A lone phenylalanine, set on a helix amid tyrosines and acidic side chains, is the most distinctive residue of this site on a DUF4288 domain-containing protein from Bacteroidota. Facing it is a 91-residue helical minibinder.

Target sequence: MFQLNAHVLPSIDSSQFGKAKGAYAIIFINYADIDGAYALAKFYIEEDGWVIDEIEDEYLLFTSAEDVSDEYQQYYHEALETGYSMLFNCYEKDDLVD

Starting binder: SAARRQRDKELFPIAQELQAQLARQETVEEGERFLADSYEETVRRFTPIYARAAEGTGESPATIEREARERVEFIMYAAFFLFLQELAARQ

Computed backbone of the complex, before any changes:
């Protein structure tokens, strides 16, 4: 299981357009290979109505749920079932990251 | 949403099957042919899953099929990109 991190902006077609200025995304990808995980994450982020500003080069690899923090256990288990899960931490102010 | 999550849960094993079958192809041309030959069947498998997720939304059958087709195209694009990386690694 990979965890990727990205900074994203709302696309013009997104329900977030005109509400959020951007978001920091945490993406769990159930895939065997890191290059494939990046490709899938890009695909899922864009499908959810975001423009990718940056996907971080650093990632986490989990071999079991025990290594995942309690707050992310739900997202880890969702990714086991569906192939992925995403959390978007949206912000509305250019000066602050929430 | 709960409906989108359930939809994606039902789509995932179909996407995994497609990726596994594509990985058996030995050339770029075989991979392209496999995806082209699989497209309409994959749409037929995705469409009822999308229809179930759209129950009570008022979406037309035409819109539902269009959304399913778009998803299949994206899944096949991602699968093909991964396949090309795997082929290059065999050399």
């Amino acid at each position: 299981m990979f965890q990727l991190n990205a900074h994203v902006l709302p696309s013009i077609d997104s329900s977030q357009f005109g509400k959020a200025k951007g978001a920091y995304a945490i993406i769990f990808i159930n895939y065997a290979d890191i290059d494939g995980a990046y490709a899938l994450a890009k695909f899922y982020i864009e499908e959810d109505g975001w423009v990718i500003d940056e996907i971080e080069d650093e990632y986490l690899l989990f071999t079991s749920a025990e290594d995942v923090s309690d707050e992310y256990q739900q997202y880890y288990h969702e990714a086991l079932e569906t192939g992925y899960s995403m959390l978007f931490n949206c912000y509305e102010k250019d000066d602050l990251v929430d | 949403s709960a409906a989108r999550r359930q939809r994606d849960k039902e789509l995932f094993p179909i996407a995994q099957e497609l990726q596994a079958q594509l990985a058996r192809q030995e050339t770029v041309e075989e991979g392209e042919r496999f995806l082209a030959d699989s497209y309409e069947e994959t749409v037929r498998r995705f469409t009822p899953i999308y229809a179930r997720a759209a129950e009570g939304t008022g979406e037309s059958p035409a819109t539902i099929e269009r959304e399913a087709r778009e998803r299949v195209e994206f899944i096949m694009y991602a699968a093909f990109f991964l396949f090309l990386q795997e082929l290059a690694a065999r050399q």

All structures here are computed, and every statement about binding is a prediction from a modeled interface, with nothing measured.

At the start, the binder's helix 1 makes salt bridges from R4, R5 and K9 to target D48, E78 and E81, respectively, while its D8 hydrogen-bonds to target Y84 and its F12 lies across target E81, T82 and G83. On helix 3, binder R71 and F74 meet that phenylalanine, target F43, with binder F81 and L82 touching the target farther along. Each trial is judged against the best design so far, the parent sequence.

The first trial is F12A, in helix 1, and the binder is predicted to be far looser than the parent sequence. The ring that covered target E81, T82 and G83 shrinks to a methyl group, and the model can no longer place the binder reliably. I infer that this patch needs a substantial side chain over it.

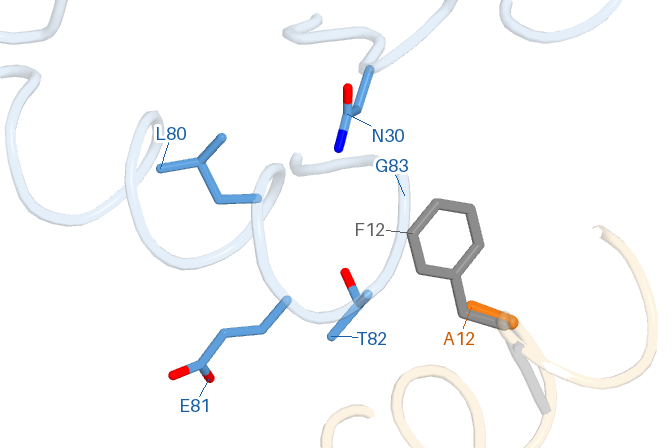
F12A is shown with the variant laid onto the earlier design's pose, the old side chain gray, the new one orange, and target N30, L80, E81, T82 and G83 blue. The close-ups each come from a single predicted structure, whose polar contacts are dashed; the text counts only contacts that most of the models share.

For Q85V, in helix 3, the predicted strength of binding holds about steady. The glutamine has no lasting partner, and valine only grazes target D33. Elsewhere, binder F12 trades target E81 for N30, and binder Q19 and L82 pick up target Y31 and D33, respectively. A small hydrocarbon presumably has little to offer an aspartate, and the edit is left behind.

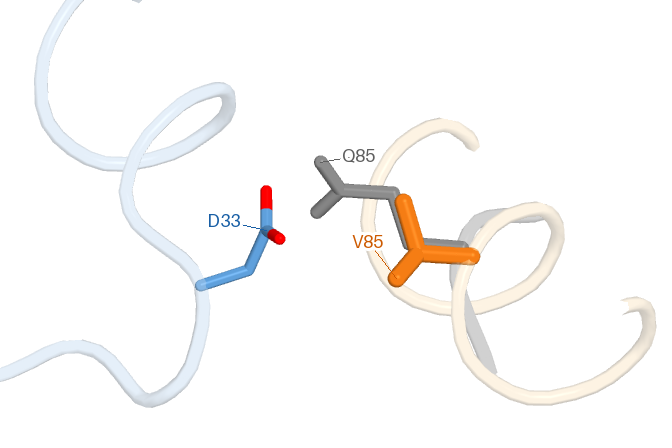
Q85V is shown beside target D33, with the old binder laid onto the new pose.

R5N, near the start of helix 1, appears detrimental to predicted binding. Arginine leans against target E78 and pairs with its charge, whereas the asparagine variant has no dependable pose from which to read contacts. Asparagine is short, polar and a poor helix former, any of which could contribute. The parent sequence keeps R5.

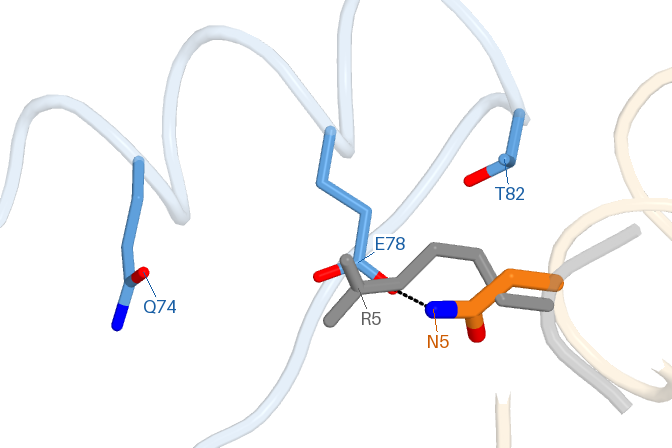
R5N is shown with target Q74, E78 and T82.

With F74V, in helix 3, the computed change in binding is a large increase. The binder's phenylalanine rests against target F43, while valine contacts both F43 and L40. Other parts engage too: binder Y50 hydrogen-bonds to target E47, binder F81 meets target D35, and binder L82 meets target D33. My reading is that the bulky ring holds the helix off the surface and valine lets it settle. F74V enters the parent sequence.

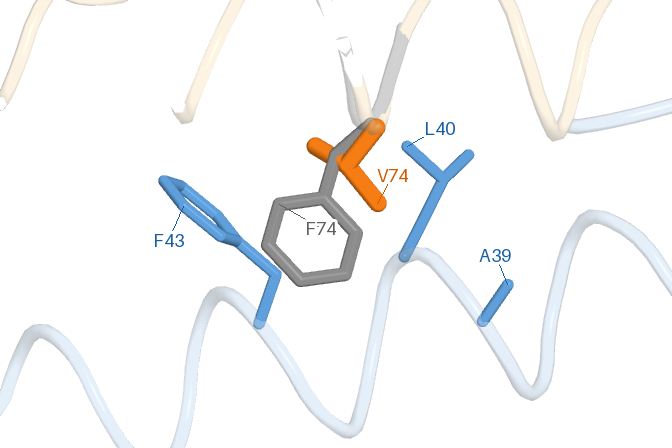
F74V is shown against target A39, L40 and F43, with the old binder laid onto the new pose.

After V74M at the same position, the modeled interface is plausibly less stable. Methionine retains target L40 and F43 and extends to A39, and binder Q85 comes against target D33, but the hydrogen bond from binder Y50 to target E47 disappears. That bond is also absent with phenylalanine here, which suggests that larger side chains alter how the binder sits. Valine stays.

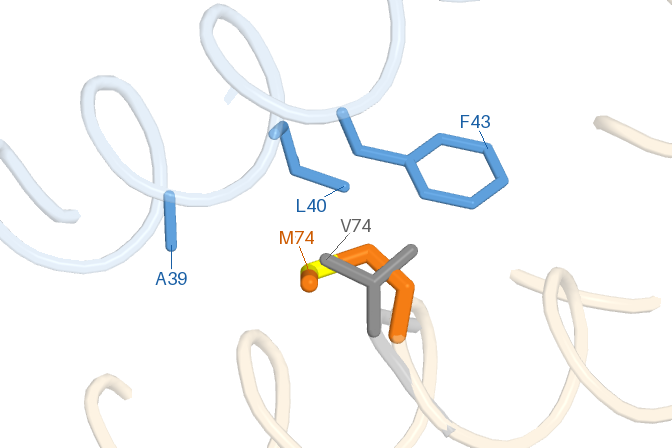
V74M is shown with target A39, L40 and F43.

L82M, farther along helix 3, gives a binder predicted to be looser than the parent sequence. Both side chains lie on the target loop at Y31, A32 and D33, so the contacts do not explain the loss. The more flexible methionine may cost more to hold in place. Leucine is retained.

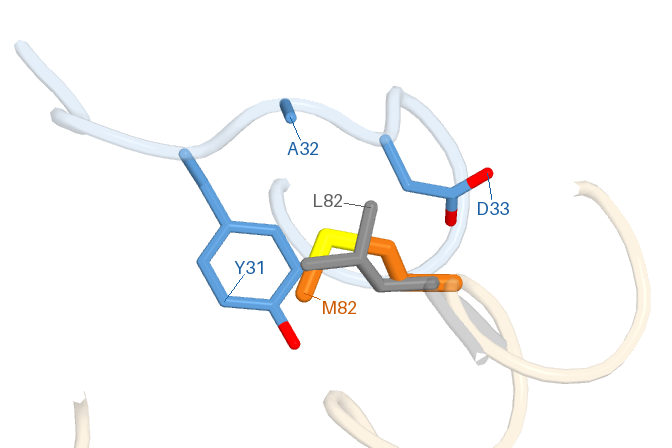
L82M is shown with target Y31, A32 and D33.

For F12Y, the expected strength of binding persists. Tyrosine covers target E81, T82 and G83 as phenylalanine does and adds a hydrogen bond to target N30, while binder K9 stops resting against target E81. A new hydrogen bond often does little more than replace one to water, which may be the case here. The parent sequence is unchanged.

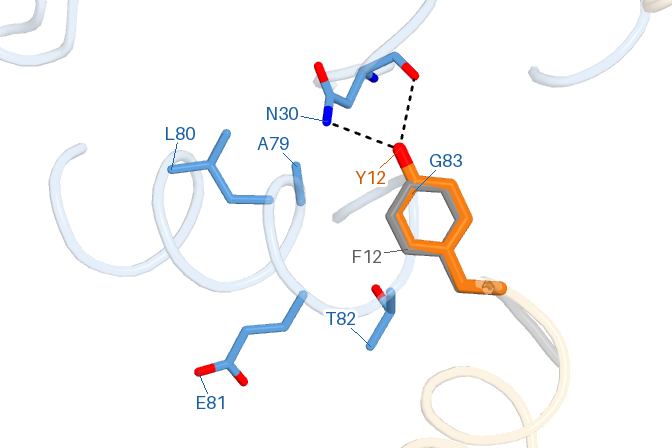
F12Y is shown among target N30, A79, L80, E81, T82 and G83.

F81L, in helix 3, appears beneficial to binding in the model. Either residue sits against target D35, so there is no new partner to account for the gain. Possibly the smaller leucine fits more comfortably at the start of this target helix, where an aspartate offers an aromatic face little attraction. F81L is carried forward alongside F74V.

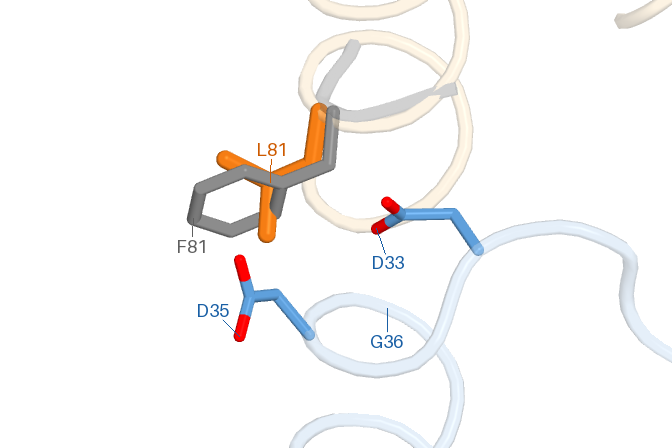
F81L is shown with target D33, D35 and G36.

With D8I, in helix 1, the predicted change in binding is a large decrease. Isoleucine still touches target T82 and Y84 but cannot make the aspartate's hydrogen bond to Y84. Binder R5 also slips off target E78 and binder F12 off target N30, although binder R71 gains a salt bridge to target E47. I suspect the hydrogen bond keeps helix 1 in register, something nonpolar contact alone cannot do. D8 stays.

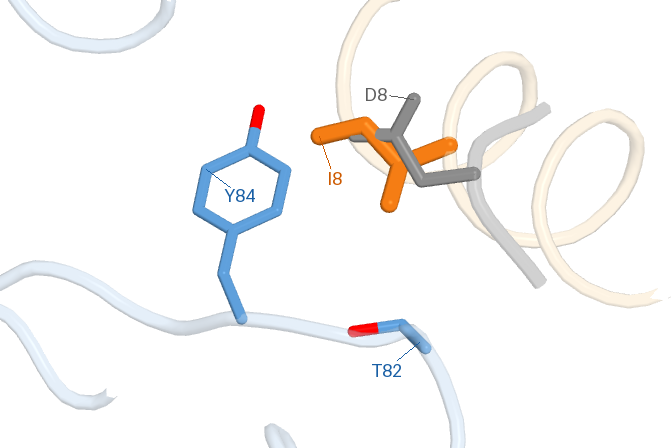
D8I is shown with target T82 and Y84.

After K9R+L82H, the modeled interface is plausibly as stable as before. In helix 1, a lysine that only brushes target E81 and T82 becomes an arginine that lies against E81 and forms a salt bridge with it. In helix 3, histidine keeps leucine's contacts with target Y31, A32 and D33 and hydrogen-bonds to D33, while binder Q85 gains a hydrogen bond to target D35. The edits could each be neutral or could offset one another, and neither is kept.

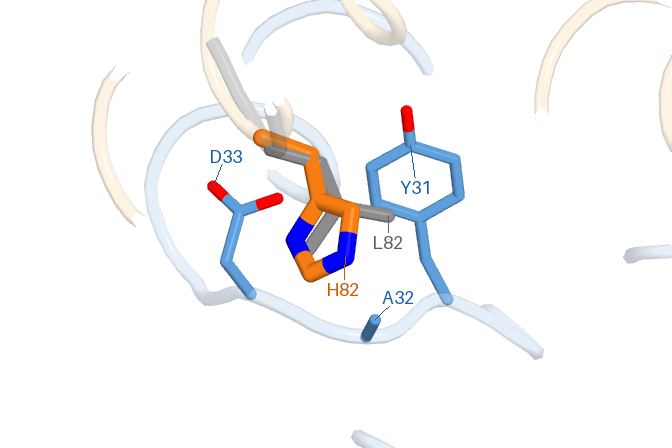
L82H is shown with target Y31, A32 and D33.

R7T, in helix 1, leaves predicted binding on par with the parent sequence. The arginine's salt bridge to target E47 is lost, and threonine finds no consistent partner. Binder F12 also loses target N30. However, binder R71 now pairs with E47, so one arginine may be covering for the other. R7 remains.

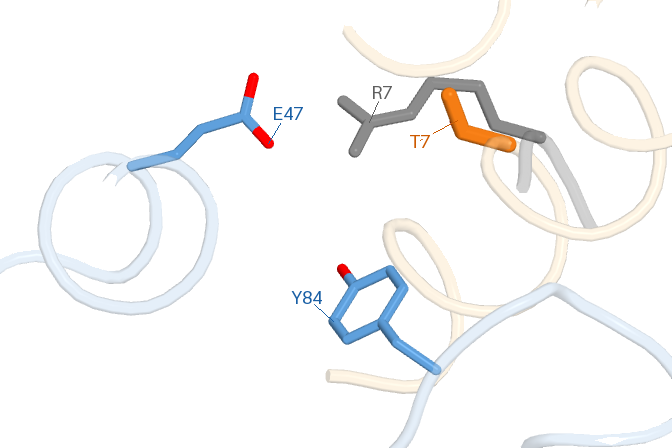
R7T is shown with target E47 and Y84.

For Q85K, the predicted strength of binding grows. Glutamine only skims target A32 and D33, whereas lysine lies along D33 and forms salt bridges with D33 and D35. Binder R71 also pairs with target E47, and binder V74 reaches target A39. Since valine at position 85 makes no difference in an earlier parent sequence, the likely benefit is a positive charge on a side chain long enough to reach the aspartates. Q85K is carried forward.

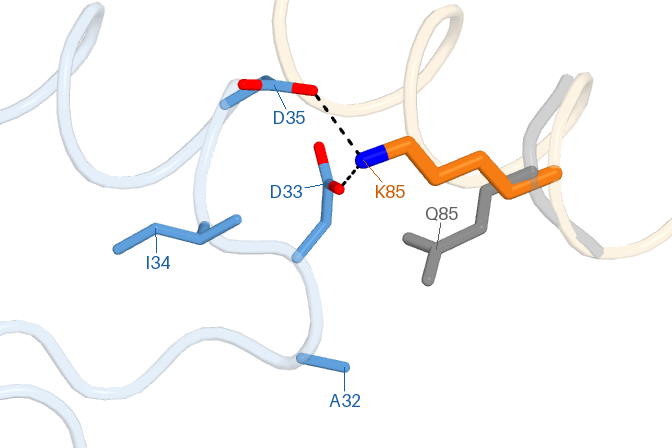
Q85K is shown with target A32, D33, I34 and D35.

D8L+L81F appears severely detrimental to computed binding. In the parent sequence, binder D8 touches target T82 and hydrogen-bonds to target Y84, and binder L81 rests on target D35; the variant yields no trustworthy pose. Leucine at position 8 cannot supply that hydrogen bond, and L81F undoes an earlier gain. Both probably contribute, though this trial cannot divide the loss between them. Neither is adopted.

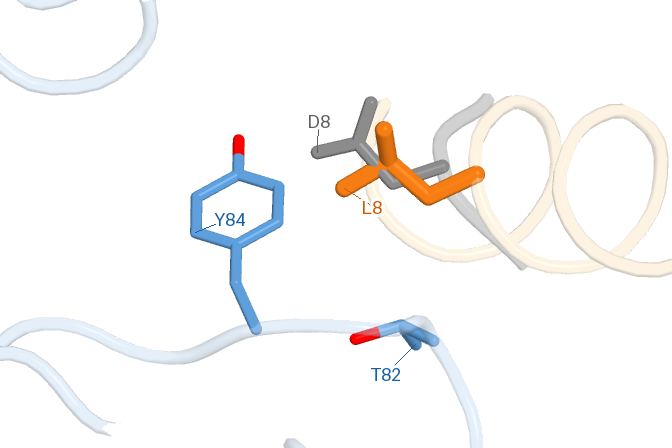
D8L is shown with target T82 and Y84.

With F12L, the predicted change in binding is essentially none. Leucine keeps target T82 and G83 but gives up E81, and the links from binder R71 to target E47 and binder V74 to target A39 drop away. Taken with the alanine and tyrosine trials, this suggests that position 12 needs hydrophobic bulk but can do without a ring. The parent sequence keeps phenylalanine.

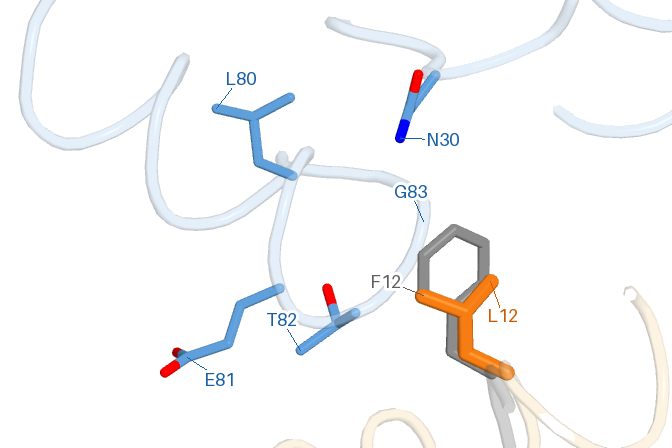
F12L is shown with target N30, L80, E81, T82 and G83.

After Q19I, later in helix 1, the computed interface is plausibly just as stable. Glutamine and isoleucine both lean on target Y31, so making this contact more hydrophobic seems to buy nothing. Binder R71 again loses target E47, and binder V74 loses target A39, which hints that neither contact bears much load. Q19 stays.

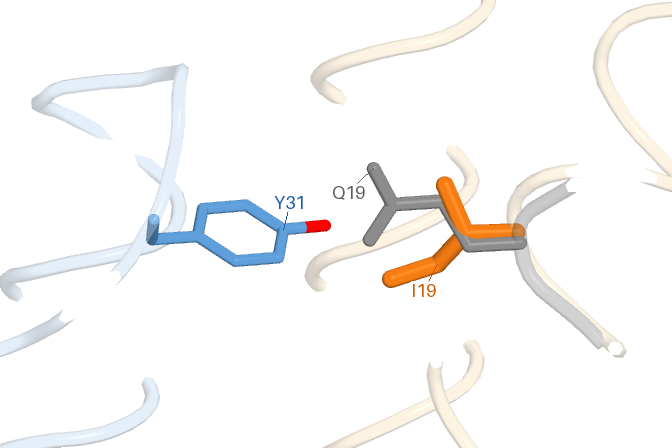
Q19I is shown beside target Y31.

R5V gives a binder expected to hold about as tightly as the parent sequence. By this point the arginine rests on target E78 without its original salt bridge, and valine makes only glancing contact with target E78 and T82. The pairing of binder R71 with target E47 is lost as well. Positive charge thus looks dispensable at position 5 here; the earlier loss with asparagine may reflect its lack of nonpolar surface or the different parent sequence. Valine is not taken up.

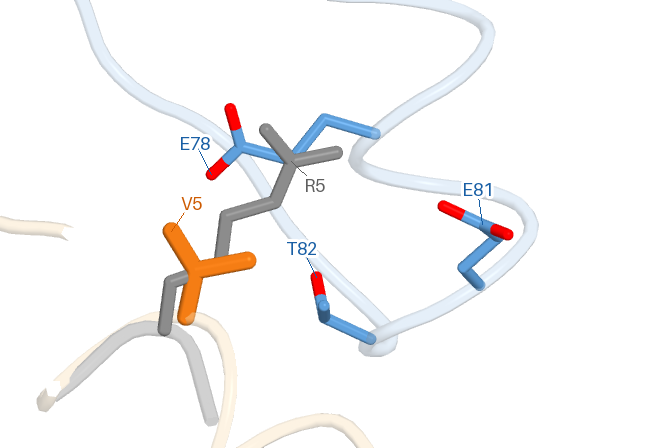
R5V is shown with target E78, E81 and T82.

For R5Y+A79H, the modeled strength of binding grows. In helix 1, tyrosine keeps the arginine's contact with target E78, spreads onto T82 and hydrogen-bonds to E81, which loses its salt bridge to binder K9. In helix 3, histidine preserves the alanine's backbone hydrogen bond to target Y31, adds a side-chain hydrogen bond and lies against that tyrosine. Each ring combines surface contact with a polar group, but neither edit is tried alone, so the credit belongs to the pair. Both are kept.

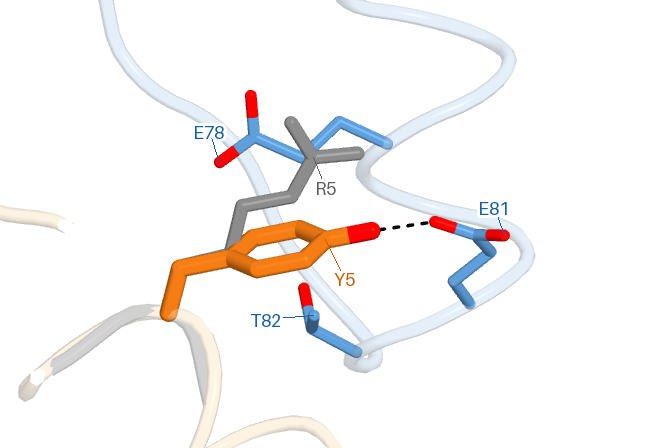
R5Y is shown with target E78, E81 and T82.

The best design overall is R5Y+F74V+A79H+F81L+Q85K. Its interface is modeled with confidence, and it is predicted to bind far better than the starting binder.

Final binder: SAARYQRDKELFPIAQELQAQLARQETVEEGERFLADSYEETVRRFTPIYARAAEGTGESPATIEREARERVEVIMYAHFLLFLKELAARQ

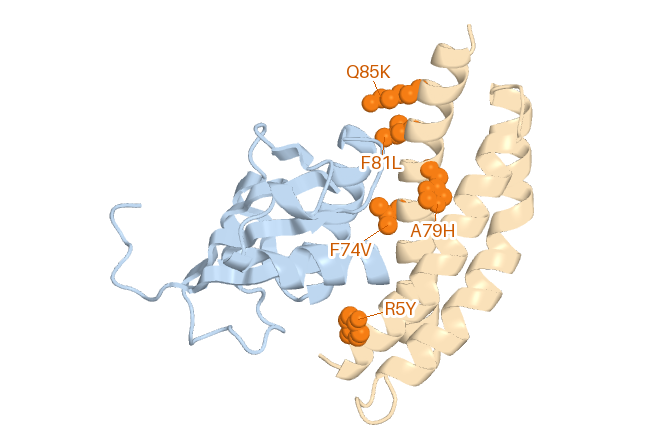
The whole final complex is shown with the target pale blue, the binder pale orange, and the side chains that differ from the start as orange spheres.

Against this target, the predictions favor a binder anchored through helices 1 and 3. On helix 1, they favor aspartate at position 8, hydrogen-bonded to target Y84, and a large hydrophobic side chain at position 12 over target T82 and G83, where phenylalanine, tyrosine and leucine all serve. On helix 3, they favor compact valine at 74 against target L40 and F43, leucine at 81 beside target D35, leucine at 82 on the target loop from Y31 to D33, and lysine at 85 to meet target D33 and D35. Tyrosine at binder position 5, near target E78, E81 and T82, and histidine at 79, on target Y31, are favored as a pair. Binder positions 7 and 19 tolerate the edits tried.

The predictions disfavor a hydrophobic replacement for binder D8, alanine at 12, asparagine at 5, phenylalanine or methionine at 74, phenylalanine at 81 and methionine at 82. Extra contacts alone are often no help in these models, which seem to prefer side chains sized to let helix 3 settle, with a positive charge placed beside the target's neighboring aspartates.